# Fitting a two-helix minibinder to a DUF3151 protein

The surface this binder covers is a patch of leucines, alanines and methionine, bordered by charged side chains and an acidic loop. It belongs to the DUF3151 domain-containing protein of Corynebacterium sanguinis, and a 63-residue minibinder lays two helices across it.

Target sequence: MEINDMLAPPPVHLPEDPADNLDLLDRETALSHPESPAVWAARAADELTDGDVLIAYAYARTGYHRSLDRLRANGWKGWGPVPASHAPNRGVLRAIAMLALTSEAIGDTDEYDRCRQMLSDADPGSVDKLL

Starting binder: NKELKKELKKLKKSKKKLRKAIREYNEAMIDGASEKEIEKKEEEFFKRLKEFLKALKKVIKAL

The two are predicted to dock like this:
């Protein structure tokens, strides 16, 4: 038994995103699968191009909270690894990063710092890759 | 302002690249592309997102 086994929960391994094979920007997709982090991340980024940064932040926050729902439903206890090496986990990691990035864009540095720390705790390598 | 004009041009370019990356990622999802191809599109999407936000920050700085 290693010290890590005593101190860290097992890594989370999420199922595939519910919006696979769907148009992520379609209104019907969001209405049918509001639990999908991929849906909200795509909407947030789309809004940043020609829309309102506050709306982008709101979409990013929705995707973030739905990511927490997915993590908790799959064994996450509020902390512990969410490794990017498991491909289905990457949607949650990107949702955390999207909230960090949109928070920074609106000047909410406290929220950026919180999201950055959460991302680091979940998968340290994702901080440099996504932020 | 010459510096602002330069940064606005870069911002416009990065916005076009981000829109293209979002579109291609969404198309890969719709088409049911391989996991590897979707990962490639997601990687490009986030790369262009970071470039766009960096360019936006520079425009604000040049004001």
């Amino acid at each position: 038994m290693e010290i890590n086994d005593m101190l860290a929960p097992p890594p989370v391994h999420l199922p595939e995103d519910p919006a696979d094979n769907l148009d992520l920007l379609d209104r019907e997709t969001a209405l049918s699968h509001p639990e999908s982090p991929a849906v909200w991340a795509a909407r947030a980024a789309d809004e940043l191009t020609d829309g309102d940064v506050l709306i982008a932040y709101a979409y990013a926050r929705t995707g973030y909270h739905r990511s927490l729902d997915r993590l908790r439903a799959n064994g996450w206890k509020g902390w512990g690894p969410v490794p990017a090496s498991h491909a289905p986990n990457r949607g949650v990691l990107r949702a955390i990063a999207m909230l960090a990035l949109t928070s920074e864009a609106i000047g909410d540095t406290d929220e950026y710092d919180r999201c950055r720390q959460m991302l680091s705790d979940a998968d340290p390598g994702s901080v440099d890759k996504l932020l | 302002n010459k510096e602002l004009k330069k940064e606005l041009k870069k911002l416009k370019k990065s916005k076009k690249k981000l829109r293209k990356a979002i579109r291609e990622y969404n198309e890969a999802m719709i088409d049911g592309a391989s996991e590897k191809e979707i990962e490639k599109k997601e990687e490009e999407f986030f790369k262009r997102l970071k470039e766009f936000l960096k360019a936006l920050k520079k425009v604000i700085k040049a004001l």

Each variant makes one or two substitutions in the best design so far. All the structures and binding outcomes here are computed predictions and have not been measured.

## The target's helices around T49 and A105

What does I60R do near the end of the binder's second helix? It is expected to help, and it is carried forward. The isoleucine has no lasting contact with the target, whereas arginine hydrogen-bonds to the backbone of target A105. A long side chain with a donor at its tip seems able to reach a partner that isoleucine cannot use.

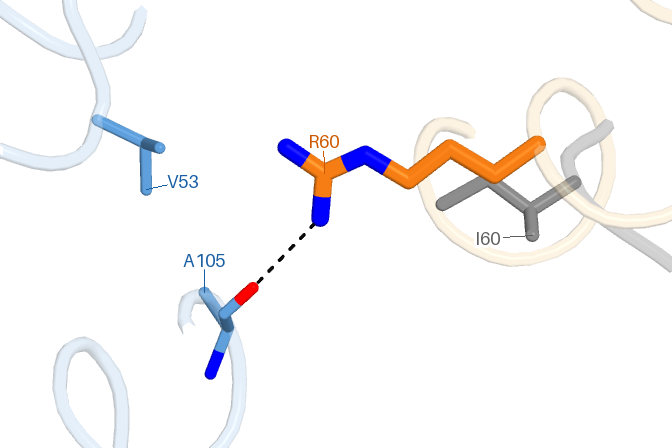
I60R beside target V53 and A105, with the old side chain in gray, the new one in orange and target residues in blue. Each close-up shows one of several predicted models, with close polar atoms joined by dashes; only those that persist from model to model count as bonds in the text.

What about R19E on the first helix with E43G on the second? Predicted affinity decreases, and the pair is dropped. Binder position 19 still rests against target T49 but loses its salt bridge to target D50, now a like charge. Glycine at 43 gives up a salt bridge to target K129 and may also loosen the helix. Either substitution could be responsible.

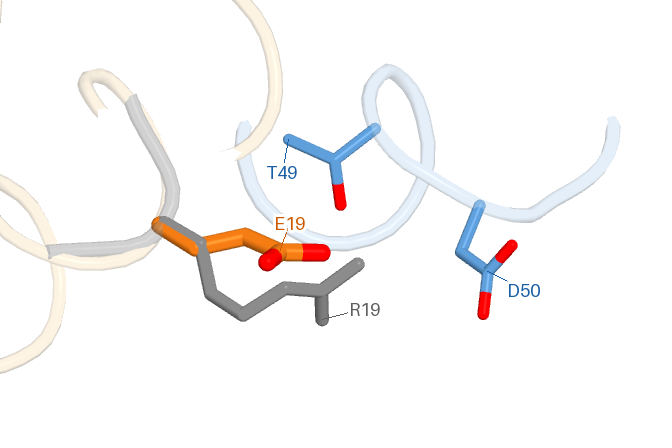
R19E with target T49 and D50.

How does L53K fare on the second helix? It is strongly disfavored by the calculation, so leucine stays. Binder L53 nestles against target L48 and L101, while the lysine variant cannot be placed reliably on the target. Its contacts are therefore unknown, but the cost of burying a charge between leucines is a plausible cause.

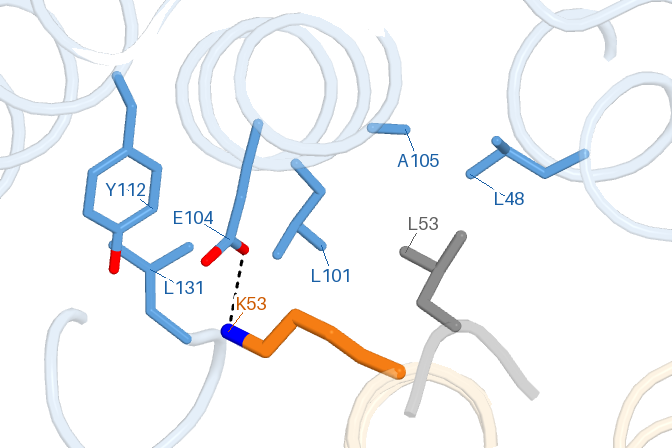
L53K among target residues including L48, L101 and E104.

Does K15R, a swap of positive residues on the first helix, matter? Predicted affinity increases, and R15 joins the best design so far. Both side chains lie against target T49 and hydrogen-bond to its backbone, so the contacts do not explain the gain.

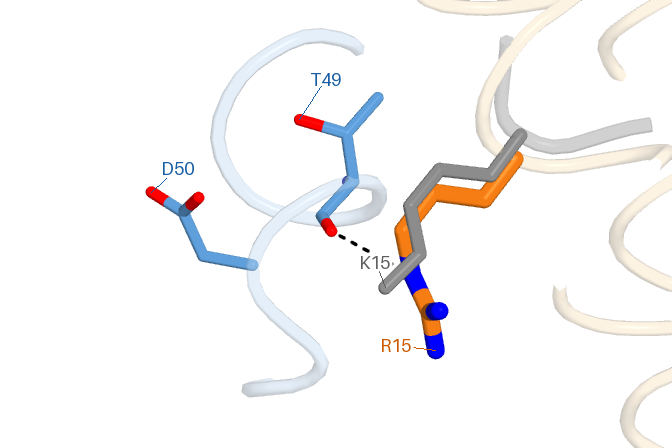
K15R next to target T49 and D50.

## Target R94 and the neighboring loops

What happens when Y25F removes a hydroxyl from the first helix? This is expected to help greatly, and it is kept. Tyrosine leans on target L24, whereas phenylalanine lies against target R94. Binder F46 also gains contact with target M98, although binder M29 loses a backbone hydrogen bond to target N21 and binder E39 loses its salt bridge to target R90. Arginine offers a flat tip and a hydrocarbon stem for packing, and the ring may settle there more easily without a hydroxyl to accommodate.

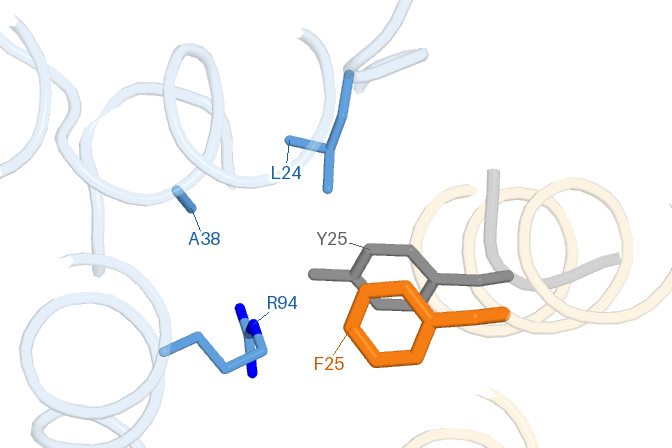
Y25F with target L24, A38 and R94.

How do R19K and M29I, both on the first helix, work together? The pair is predicted to be helpful, and both are carried forward. Binder K19 retains the packing with target T49 and the salt bridge to D50, though not arginine's hydrogen bond to the T49 backbone. Binder I29 touches target L24 as methionine did, and binder E39 regains its bridge to target R90. That recovery may contribute, but neither substitution can be credited alone.

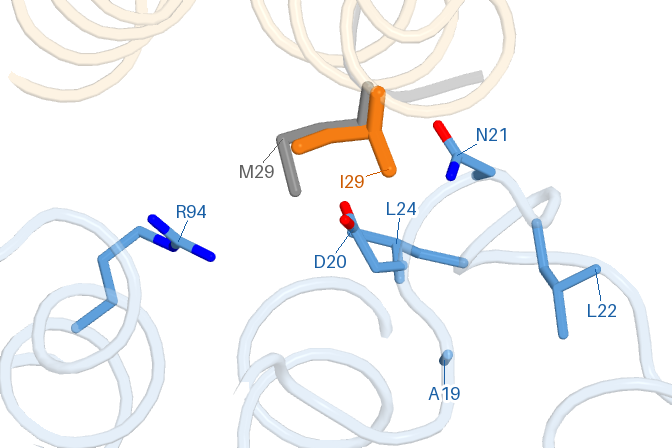
M29I beside the target loop from A19 to L24, along with target R94.

What if K10G on the first helix accompanies K50R on the second? Predicted affinity is about the same, and neither is adopted. Binder position 10 makes no persistent contact in either form. At 50, arginine keeps the hydrogen bond to the backbone of target K129 and the contact with L131, while packing against target L130 lapses at no apparent cost.

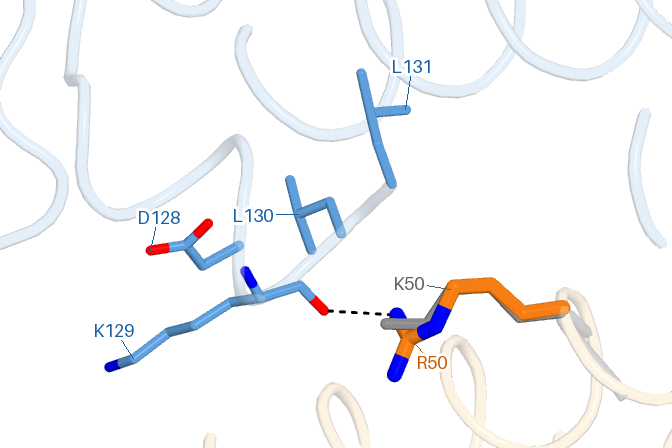
K50R with target D128, K129, L130 and L131.

What comes of placing two tyrosines on the first helix, F25Y and I30Y? The variant is expected to hurt badly and is set aside. Binder Y30 keeps isoleucine's contact with target D23 and adds L22, while the ring at 25 moves from target R94 back to L24. Since Y25F alone brings a large predicted gain, its reversal is the likely culprit, leaving the effect of I30Y uncertain.

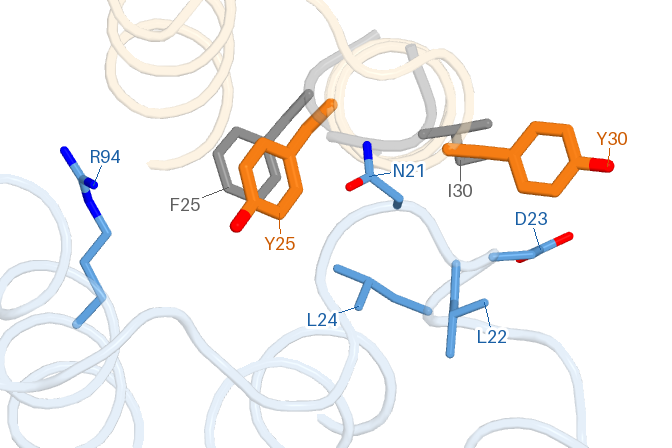
I30Y and F25Y with target L22, D23, L24 and R94.

And F25E on the first helix with E39V on the second? Predicted affinity decreases sharply, so both are discarded. Binder E25 forms a salt bridge with target R94 in place of the ring's packing. Valine at 39 only grazes target R90, losing glutamate's bridges to R90 and K129, and binder I29 leaves target L24. The new charge pairing apparently cannot cover these losses, though the two substitutions share the blame in unknown proportions.

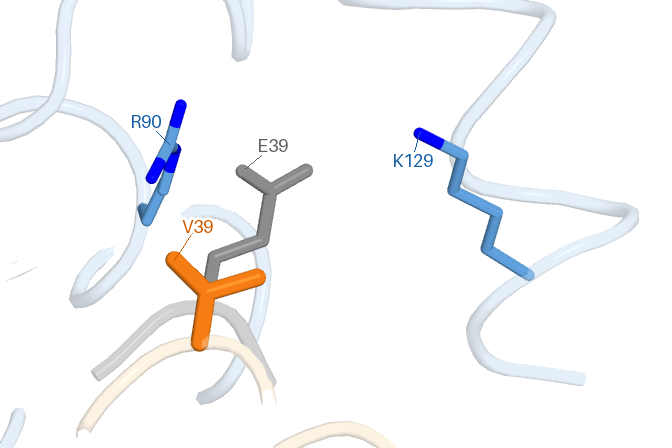
E39V with target R90 and K129.

## The target's helical face around A45 and L101

Where do R15H on the first helix and F46M on the second lead? Together they are predicted to be harmful, and neither is retained. Histidine preserves arginine's contacts with target T49 and adds a hydrogen bond to D50. Methionine still meets target R94, M98 and L130 but misses L101, which phenylalanine reaches. Binder F52 also slips from target L48 to T49, and binder R60 loses its hydrogen bond. Poorer filling of the nonpolar patch may be the reason, but F46M is not tested alone.

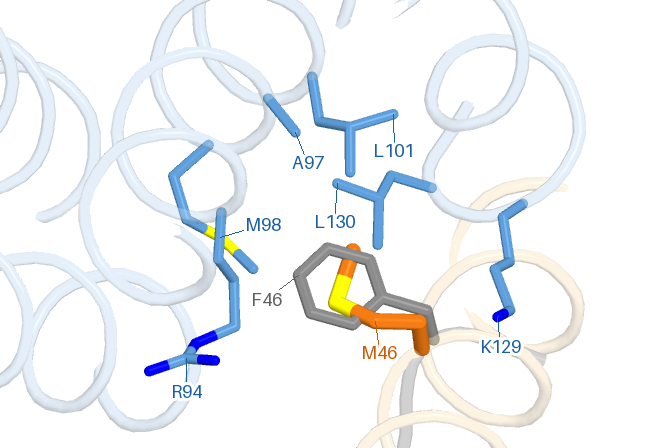
F46M among target R94, M98, L101 and L130.

What is the effect of I22Y on the first helix plus E35L at the start of the second? The calculation strongly disfavors the pair, which is dropped. Binder I22 sits on the small target A45, whereas tyrosine lies against D46 and T49 and hydrogen-bonds to D46. Leucine at 35 loses glutamate's contact with target A87. Binder R15 and K19 stop packing against target T49, and binder F25 leaves target R94. Such widespread changes suggest that the bulky tyrosine displaces the helix, although E35L may play a part.

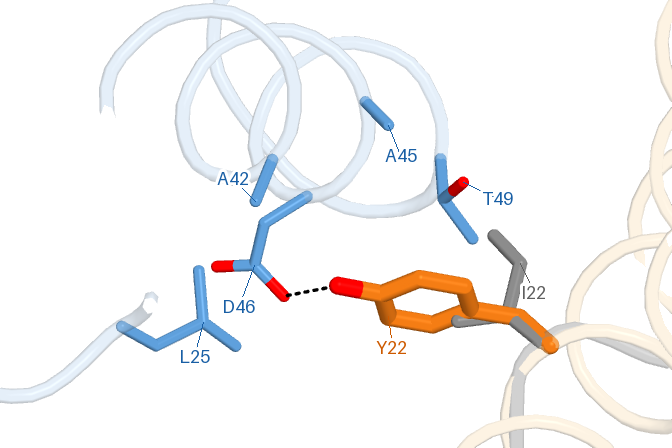
I22Y with target A45, D46 and T49, the old binder superimposed on the new pose.

## The polar rim

Does E43D, which shortens an acid on the second helix, make a difference? It is predicted to be harmless but brings no gain, so E43 stays. In the best design so far, that glutamate only brushes target K129. Aspartate forms a salt bridge with it, and binder E42 gains one with target R90. Charge pairs at an edge compete with water, which may be why these add so little.

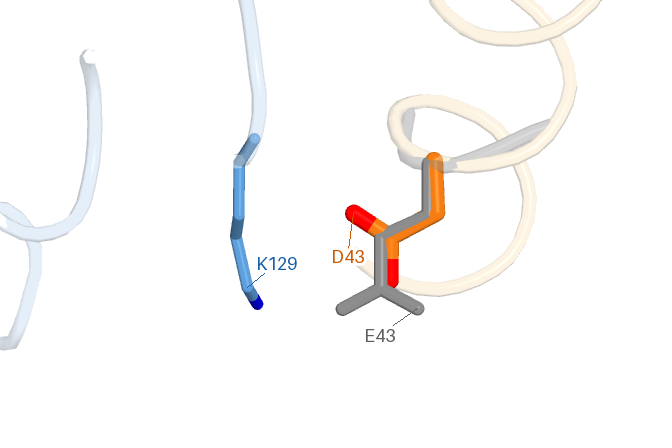
E43D beside target K129.

What does K50R do by itself? Predicted affinity is essentially unchanged, and lysine remains. Arginine hydrogen-bonds to the backbone of target L130 as well as K129 and still touches L131, but gives up lysine's packing against L130. This looks like an even trade, and it suggests that K10G has little effect in the earlier pair.

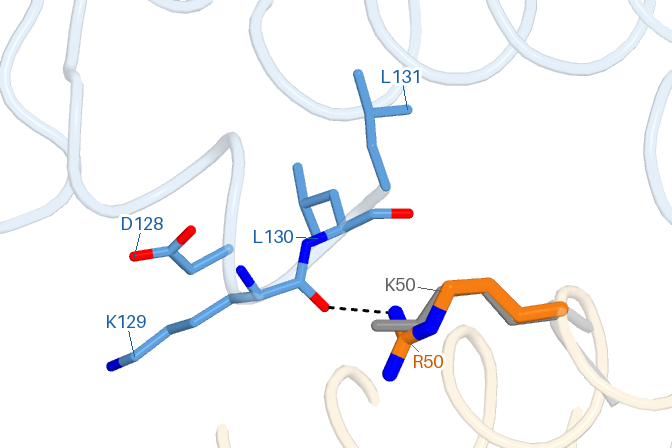
K50R alongside the target segment from D128 to L131.

How about E35S, near the turn between the binder's helices? This too is predicted to be harmless, with no advantage to carry forward. Glutamate rests against target A87, while the smaller serine only skims A87 and R90. That contact seems to contribute little.

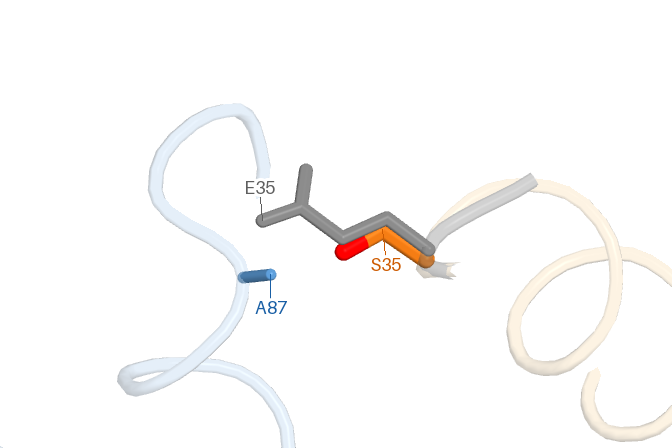
E35S next to target A87.

What follows from N26H on the first helix? It is predicted to be very harmful, so asparagine stays. Binder N26 fits against target D23 and L24, hydrogen-bonding to D23 and to the backbone of L24. Histidine touches target L24, L25 and A42 but makes neither bond, and binder I29 loses its contact with L24. Asparagine's compact amide can donate and accept hydrogen bonds at once, probably in a geometry the larger ring cannot match.

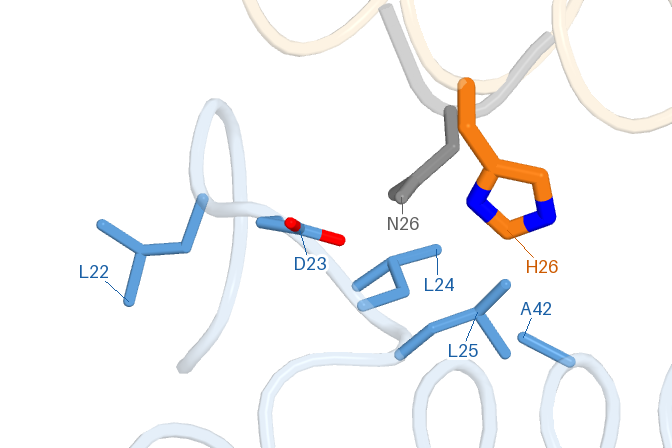
N26H with target D23, L24, L25 and A42.

How does F25L on the first helix combine with E35D on the second? Predicted affinity decreases steeply, and the pair is not kept. Aspartate preserves the contact with target A87, but leucine hardly reaches target R94, where phenylalanine packs. Because binder position 35 tolerates serine, losing the ring is the likelier cause, which suggests that being nonpolar is not enough at 25.

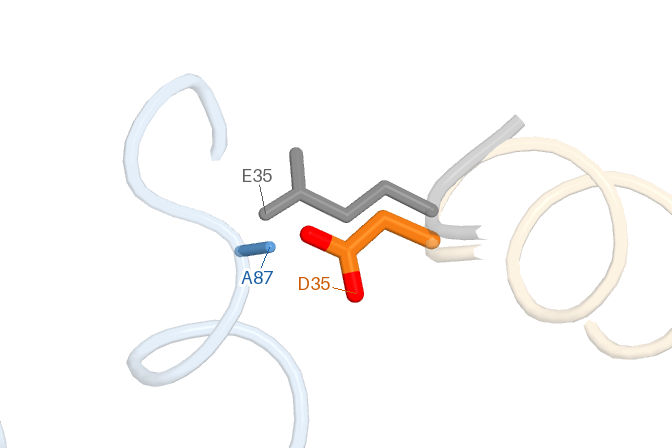
E35D beside target A87.

## The whole interface

The best design overall carries K15R, R19K, Y25F, M29I and I60R. The calculation favors it over the starting binder by a wide margin and models its interface with confidence.

Final binder: NKELKKELKKLKKSRKKLKKAIREFNEAIIDGASEKEIEKKEEEFFKRLKEFLKALKKVRKAL

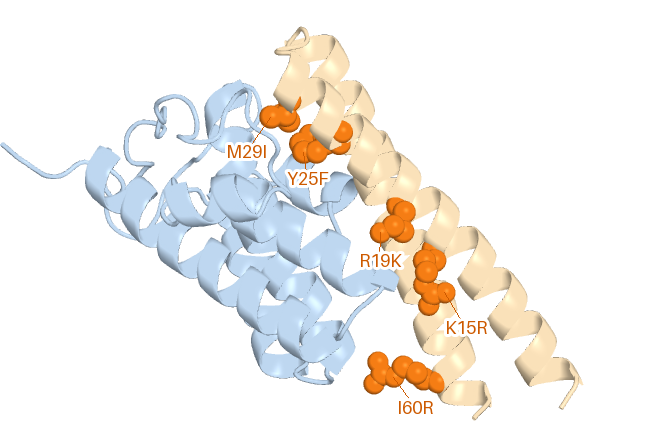
The final complex, with the target in pale blue, the binder in pale orange and the side chains that differ from the start as orange spheres.

The predictions favor a nonpolar center, with binder F46, L49, F52 and L53 covering the patch formed by target L48, M98 and L101, and binder I22 and F45 on target A45. Single substitutions give the clearest evidence at three binder positions: phenylalanine at 25 against target R94, asparagine at 26 bonded to target D23 and L24, and leucine at 53 against the target's leucines.

Around that center, the calculation favors long, positive side chains: arginines at binder 15 and 60 to reach the target backbone, and a basic residue at 19 opposite target D50. Lysine and arginine serve about equally at 50. Binder E39 and E42 face the target's arginines, while serine at 35 or aspartate at 43 makes little predicted difference.

The predictions argue against lysine at binder 53, histidine at 26 and tyrosine at 25. Paired substitutions add less certain warnings against losing the ring at 25 or 46, adding bulk at 22, and removing the complementary charges at 19 and 39. On this surface, they favor preserving close packing and the hydrogen bonds to the acidic loop over adding salt bridges at the rim.